Substitutions in a helical minibinder against a Solanum ubiquitin-like domain-containing protein

The site on this ubiquitin-like domain-containing protein from Solanum posed a mixed chemical problem. Aromatic and aliphatic side chains lay among charged groups and exposed loop backbone, so a binder had to cover nonpolar surface while leaving polar atoms in reach of water or a hydrogen-bonding partner. The starting design was a 92-residue minibinder that met the site with three helices. All structures and outcomes here came from computed predictions, and no affinity was measured.

Target sequence: MDLFFYPTKGCSFAIEVGYFDTILEVKEKIQKYQGIPIPKQTLIFKGNILADDLNVHYSNILDRSHIQLVTDFEPNKNVVVKLDHQKIKLLLKMSTSTKSVILLKVDVTVSLRMVKEKIHEMKGIQVSKLILRANGLKLIDHYRLQDYGFSDNSEIDVSIRFDAIASPPTITTSSESSVNN

Starting design, the initial lead: SDEEDALEIVIRQLQAMIARGRAGRATAEDVRLQEIFVRIAQAAAQRAKQLEPGSPENRRLRALVARIKSLAYEFHLLAREQARRERRNGGN

The two are predicted to dock like this:
Amino acid sequence: MDLFFYPTKGCSFAIEVGYFDTILEVKEKIQKYQGIPIPKQTLIFKGNILADDLNVHYSNILDRSHIQLVTDFEPNKNVVVKLDHQKIKLLLKMSTSTKSVILLKVDVTVSLRMVKEKIHEMKGIQVSKLILRANGLKLIDHYRLQDYGFSDNSEIDVSIRFDAIASPPTITTSSESSVNN
Amino acid sequence: SDEEDALEIVIRQLQAMIARGRAGRATAEDVRLQEIFVRIAQAAAQRAKQLEPGSPENRRLRALVARIKSLAYEFHLLAREQARRERRNGGN
């Protein structure tokens, strides 16, 4: 995950940290990339000094959190956060009888709903009927591709929901198998 | 909700991964899934900040996130210990 550091002197910078890092390990990365000695680093988050043995995972620190760095030292350089959108090639494995695969080039910041909308544009399948699965999970519409860690050539299983339209109001609706099998 | 249902599935998968890890049978797929599940917990935590503070939905989502974070960390420690043992045994 990426954290933004706002030093007392010099420019802000970003560092990629591990989800299970302690604050000491974060300070080690700051020293490595910015040259600020660990004893000269005080990290403050939401008005609280972060203890070295605190695990980032158990803190309120989230991806892209803003952390104040109190120090007399200036950072050696700006470390540009990978805010650049990255395009990846998704393999959409259609669960139709043909078992076709669709290639979709998309930015990793795109939502799973946008992926469904692109499938609709290409295949005419209503978004409400689409179910996306990967990694043994049903993918959530408002999450982004990067939230699932997708990379180039990642596979997504696409299936079609038979009952995506309102339930029949009567028992005699033999719903014909969905019109678009 | 679909989000809460997905997070419950993540919890069940992490519990299975921990059982394998305690038996020394954590797989490479388990290790890859752990990072994905932590990313999902981060996304859910960000969404919880957008909900009305203290609402039932906010409380449920935060509880699910806390559970996932706890399980993911437990698995992380088990997987790290297994990897350490395997290196000591000559890396077959």

1. A43V enlarged a residue in binder helix 2 that rested against target Tyr143 and Asp147. The variant came out level with the starting design in the prediction and was not kept. Valine touched the same pair, while some contacts elsewhere changed, including the loss of a hydrogen bond from binder Glu3 to target His142. The extra bulk appeared to fit without adding anything useful.

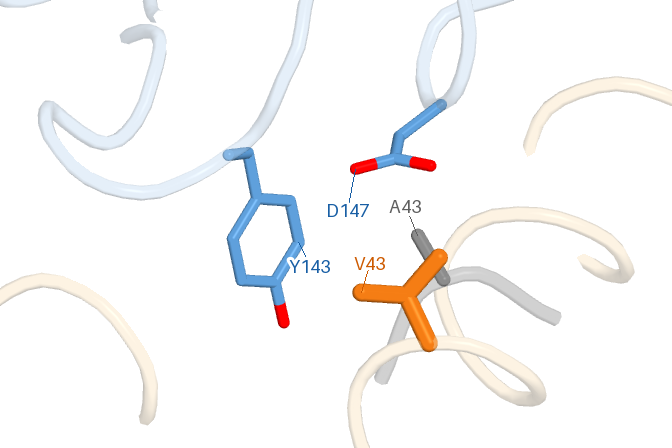
A43V beside target Tyr143 and Asp147, with the old side chain in gray, the new one in orange and target residues in blue. In every panel, a dashed line is a polar contact in that particular model; the text counts only contacts that most of the models share.

2. E3Y replaced a helix 1 glutamate that lay against target His142 and Tyr143 and hydrogen-bonded to both. The prediction put this variant behind the current lead. It had no reliable pose, but a bulky phenol was probably a poor substitute for a carboxylate able to accept hydrogen bonds from both partners.

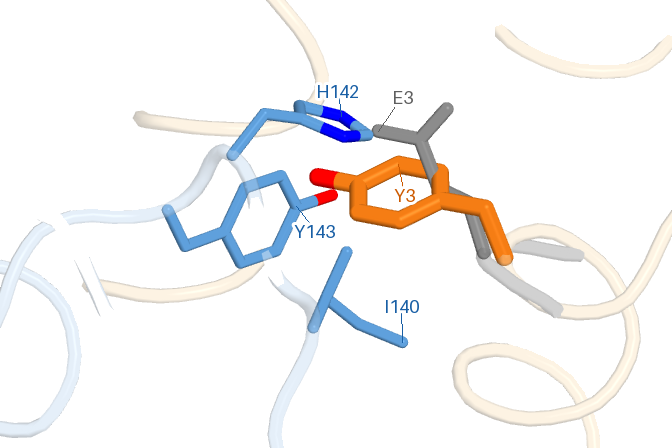
E3Y laid onto the earlier design's pose, near target Ile140, His142 and Tyr143.

3. In helix 2, R39Y changed an arginine that hydrogen-bonded to the backbone of target Gln146 and touched Asp147 and Gly149. The variant came out behind, and its placement on the target was uncertain. A flexible, positively charged donor plausibly suited the backbone and neighbouring aspartate better than a rigid ring did.

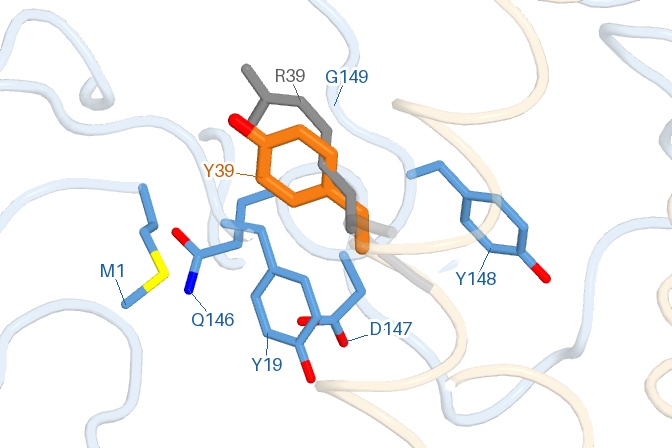
R39Y with target Tyr19 and the stretch from Gln146 to Gly149.

4. K49A shortened a helix 2 lysine that touched target Leu62 and sat near the like charge of target Lys46. The prediction was essentially unchanged, so lysine stayed. Alanine made no consistent target contact, and the contacts of binder Gln13 with target Gly136 and binder Ala45 with target Leu62 disappeared. Any relief of charge repulsion may have been offset by those losses.

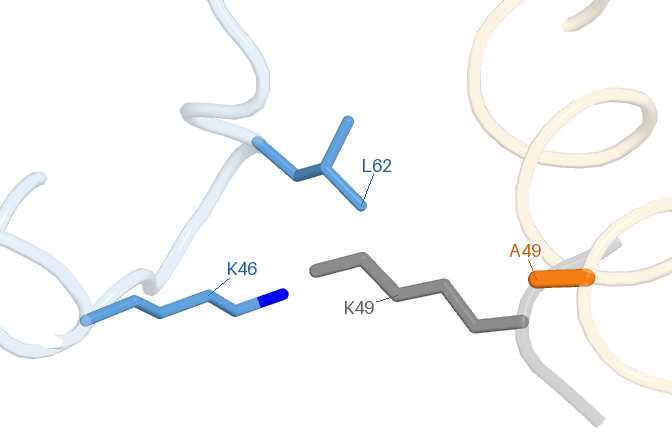
K49A near target Lys46 and Leu62.

5. V10K/R39H altered both the helix 1 valine against target Leu137 and the helix 2 arginine that reached target Gln146, Asp147 and Gly149. Together they fell behind the current lead, with no dependable model of the complex. A charge beside leucine or the loss of arginine's reach could have been responsible, but neither substitution was tested alone.

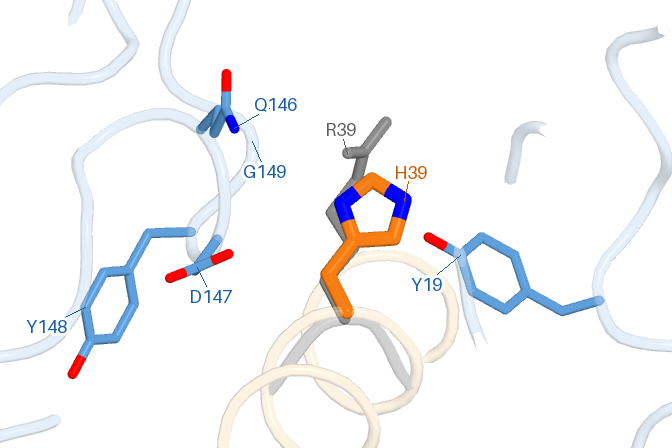
R39H laid onto the earlier design's pose, beside target Tyr19, Gln146, Asp147 and Gly149.

6. E3H/K69H placed histidines in helices 1 and 3. Binder Glu3 had hydrogen-bonded to target His142 and Tyr143, while binder Lys69 had touched target His57 and bonded to it through its own backbone. This variant also came out behind in the prediction and could not be positioned reliably. As with E3Y, loss of the carboxylate was a plausible cause, although K69H might have contributed.

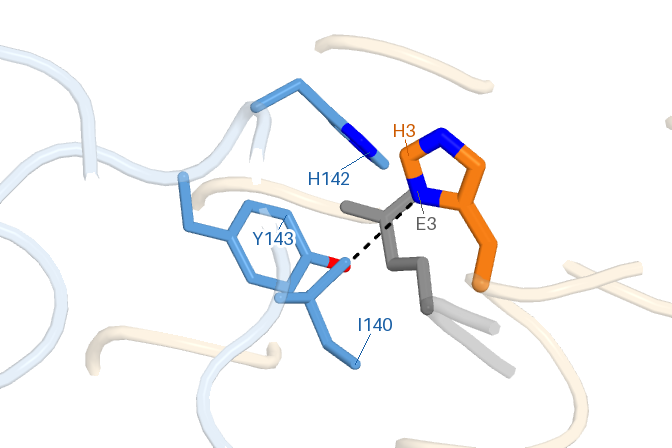
E3H with target Ile140, His142 and Tyr143.

7. Q46I exchanged a helix 2 glutamine lying on target Leu62 for a branched hydrocarbon. It finished about even with the current lead and was set aside. Isoleucine still met Leu62, though binder Ala45 no longer did. Binder Arg39 gained contact with target Tyr19, and binder Lys69 bonded to the backbone of target His57. Making this position nonpolar seemed to offer no net benefit.

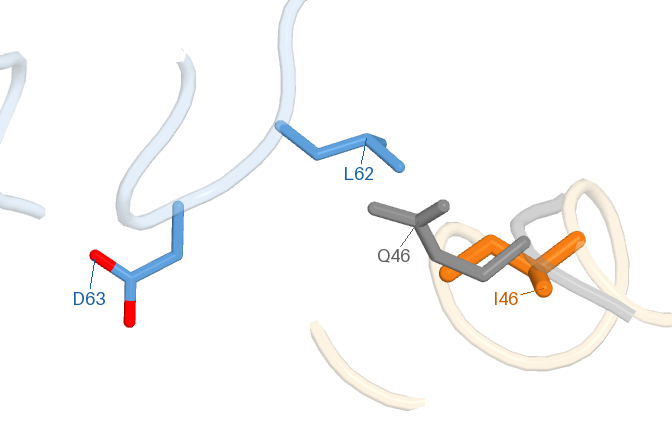
Q46I beside target Leu62 and Asp63.

8. A44P/Y73V changed a helix 2 alanine that grazed target Tyr143 and a helix 3 tyrosine set against target Phe20 and Tyr58. The prediction placed the pair behind the current lead and gave no trustworthy pose. Proline may have distorted the helix, and valine may have been too short to reach the target's rings; the two effects could not be separated.

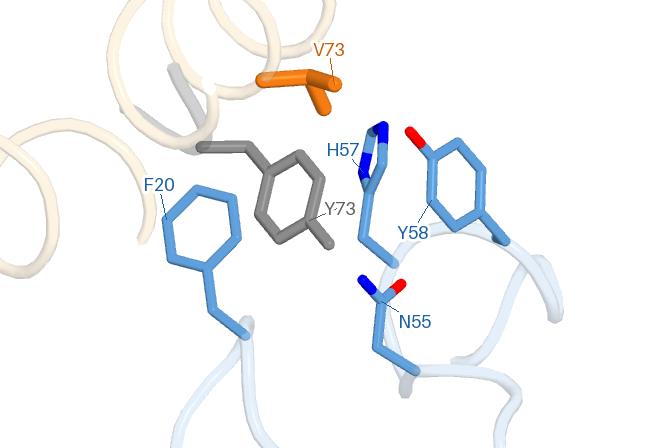
Y73V with target Phe20, Asn55, His57 and Tyr58.

9. I40R introduced a charge where a helix 2 isoleucine had packed against target Tyr148. The variant came out behind, leaving its contacts unresolved. A likely reason was the cost of stripping water from a long, charged side chain in a nonpolar part of the interface.

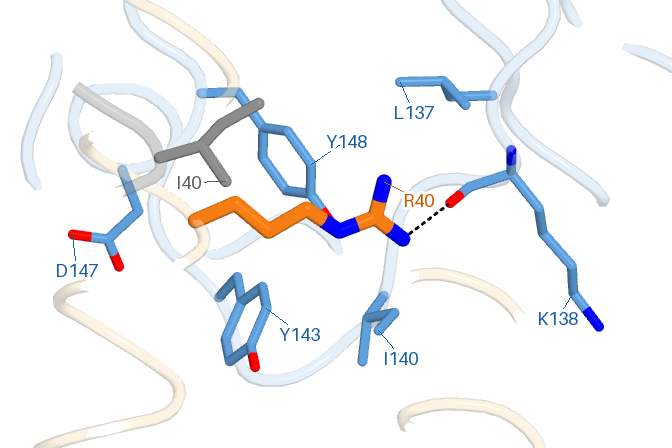
I40R among target Leu137, Ile140, Tyr143, Asp147 and Tyr148.

10. I9E put a carboxylate in place of a helix 1 isoleucine that touched target Leu137. This variant came out ahead in the prediction and became the current lead. Glutamate kept the Leu137 contact, and binder Glu3 gained one with target Ile140. The new side chain may have packed through its methylene groups while its charge faced water, though the contacts did not clearly explain the gain.

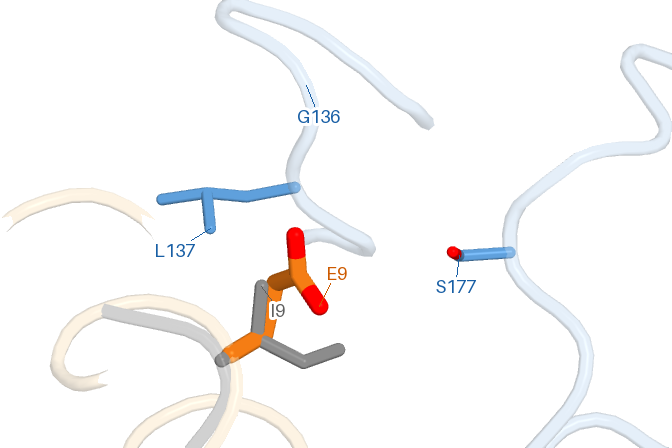
I9E near target Gly136, Leu137 and Ser177.

11. Q13Y, made with Glu9 now in the binder, replaced a helix 1 glutamine that hydrogen-bonded to the backbone of target Gly136. It fell behind the current lead. No pose was reliable, but a slender amide probably fitted against this loop more easily than an aromatic ring.

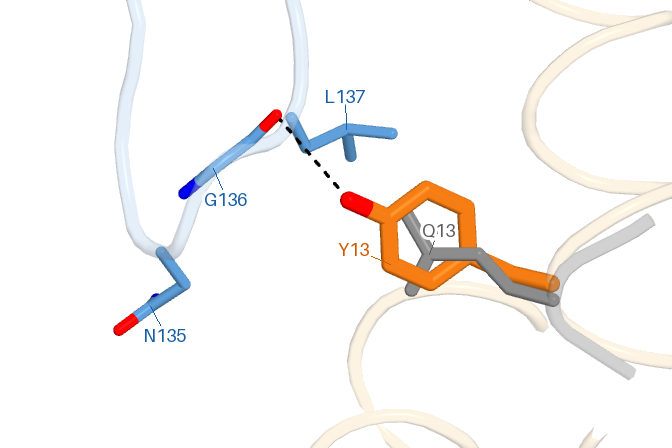
Q13Y beside target Asn135, Gly136 and Leu137.

12. E3D/Q13L changed two polar residues in helix 1. Binder Glu3 had touched target Ile140 and bonded to His142 and Tyr143, and binder Gln13 had bonded to the target's Gly136 backbone. The variant came out far behind, without a credible bound arrangement. Aspartate kept the charge but shortened the reach, and leucine's side chain could not hydrogen-bond, so either or both may have mattered.

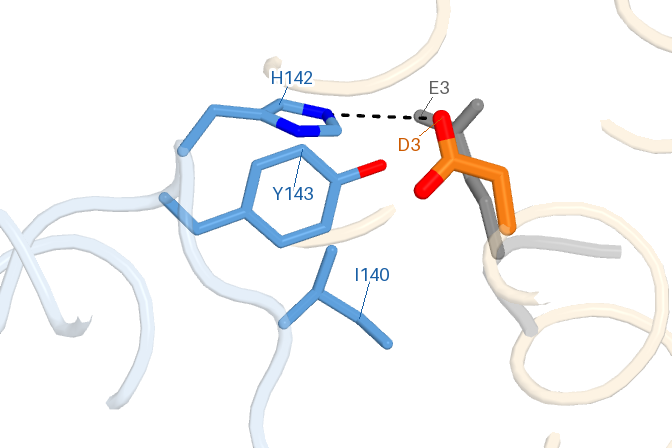
E3D with target Ile140, His142 and Tyr143.

13. R47H/Y73R replaced a helix 2 arginine that touched and hydrogen-bonded to target His142, along with the helix 3 tyrosine, which in the current lead met target Phe20 and Tyr58 and bonded to Asn55. The pair moved ahead in the prediction, and both substitutions were carried forward. Histidine preserved the His142 interactions, whereas the new arginine packed only against Tyr58. Binder Lys49 no longer sat near target Lys46, but binder Glu3 and Gln42 lost contact with target Ile140 and Leu62, respectively. These changes offered no clear explanation, and neither substitution could be credited alone.

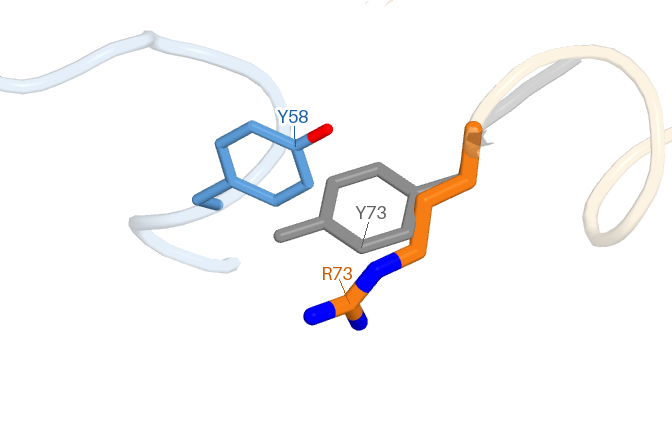
Y73R beside target Tyr58, with the old binder laid onto the new pose.

14. V38I/V65L enlarged a helix 2 valine against target Tyr19 and Phe20 and a helix 3 valine with no consistent target contact. The result was behind the current lead. Isoleucine met the same two rings and leucine gained no partner, so the contacts did not account for the decline.

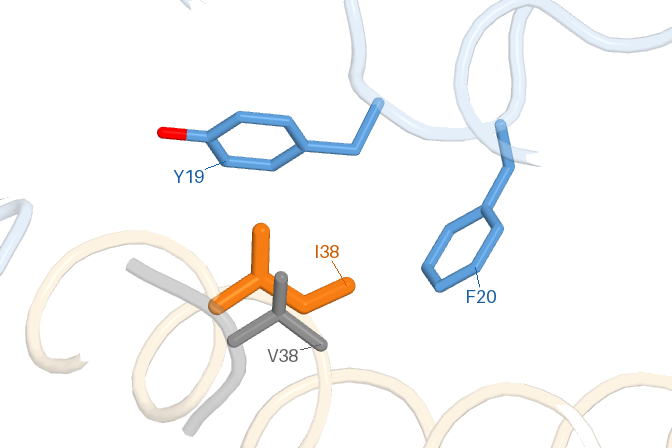
V38I against target Tyr19 and Phe20.

15. E35V removed the charge from a helix 2 residue that only brushed target Gly18, Tyr19 and Phe20. In the prediction it came out behind. Valine made no lasting target contact, and the binder shifted on the site. Glutamate may have helped set the orientation indirectly, or the β-branched valine may have suited the helix less well.

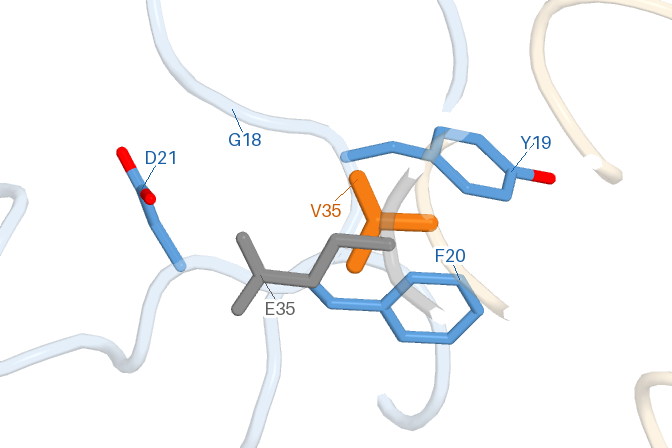
E35V near target Gly18, Tyr19, Phe20 and Asp21.

16. A44L added bulk to the helix 2 alanine that lightly touched target Tyr143. The variant landed far behind the current lead and could not be placed with confidence. The light contact probably marked a tight space with no room for leucine. A preference for a small, helix-forming residue here was also consistent with the earlier proline-containing variant.

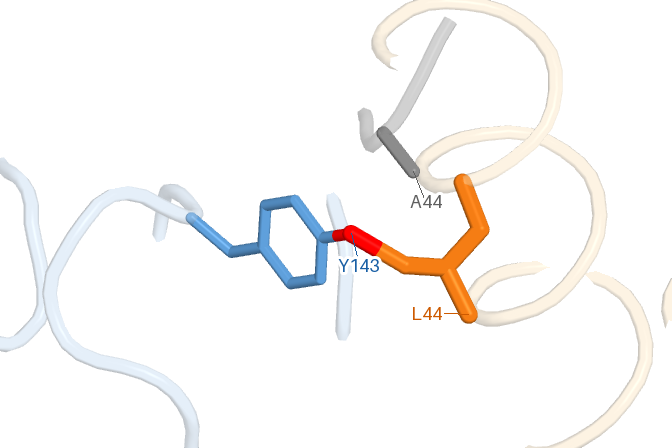
A44L beside target Tyr143.

17. A6M lengthened a helix 1 alanine that rested on target Ile140. The prediction put it far ahead, and it was kept. Methionine retained Ile140 and also reached target Leu137 and Tyr143. Binder Glu3 regained its Ile140 contact, while binder Gln13 lost its bond to the target's Gly136 backbone. The flexible, nonpolar chain probably filled a hydrophobic recess that alanine had left open.

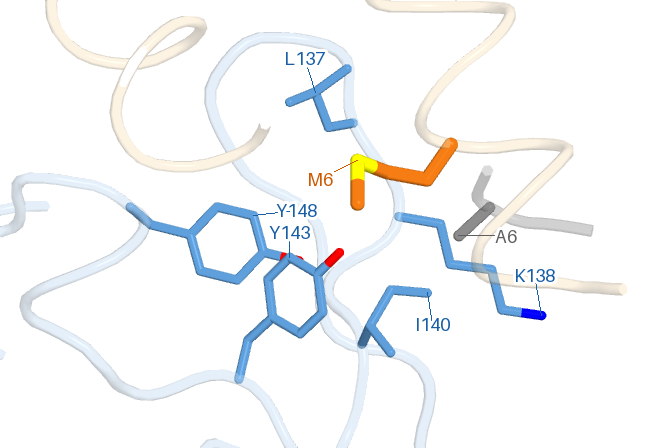
A6M among target Leu137, Lys138, Ile140, Tyr143 and Tyr148.

The best design overall carried A6M/I9E/R47H/Y73R. It came out far ahead of the starting design in the prediction, with a confidently modelled interface.

Final sequence: SDEEDMLEEVIRQLQAMIARGRAGRATAEDVRLQEIFVRIAQAAAQHAKQLEPGSPENRRLRALVARIKSLAREFHLLAREQARRERRNGGN

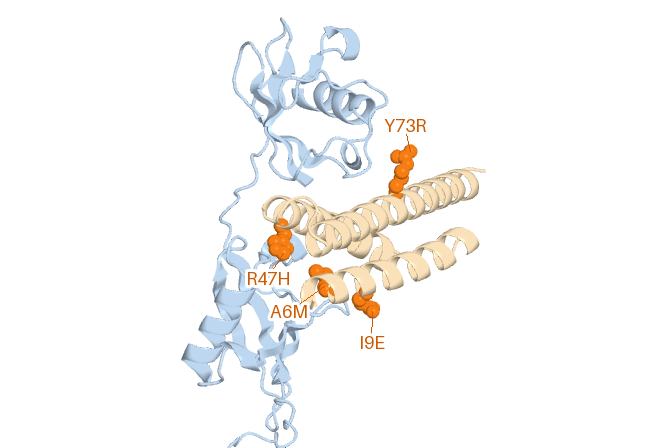
The whole final complex, with the target in pale blue, the binder in pale orange and side chains that differ from the start as orange spheres.

The predictions favored a binder that covered target Leu137, Ile140, Tyr143 and Tyr148 with nonpolar side chains sized to the available space. That meant a long, flexible methionine at binder position 6, isoleucine at 40 and a small alanine at 44, with binder Val10 and Phe37 also resting on target Leu137. Binder position 9 touched the same leucine yet did better with glutamate, so a hydrophobic neighbour did not always call for a hydrophobic residue.

Around this patch, the predictions favored keeping long polar side chains: binder Glu3 by target Tyr143, binder Arg39 by target Asp147, and binder Gln13, which in the final model bonded to the backbone of target Asn135. Binder His47 and Arg73 were favored as a pair, facing target His142 and Tyr58, while binder Val38 remained against target Tyr19 and Phe20. The changes to avoid in the binder were tyrosine at 3, 13 or 39, arginine at 40, valine in place of Glu35 and, especially, a bulky residue at 44. The substitutions tried at 43, 46 and 49 made little predicted difference.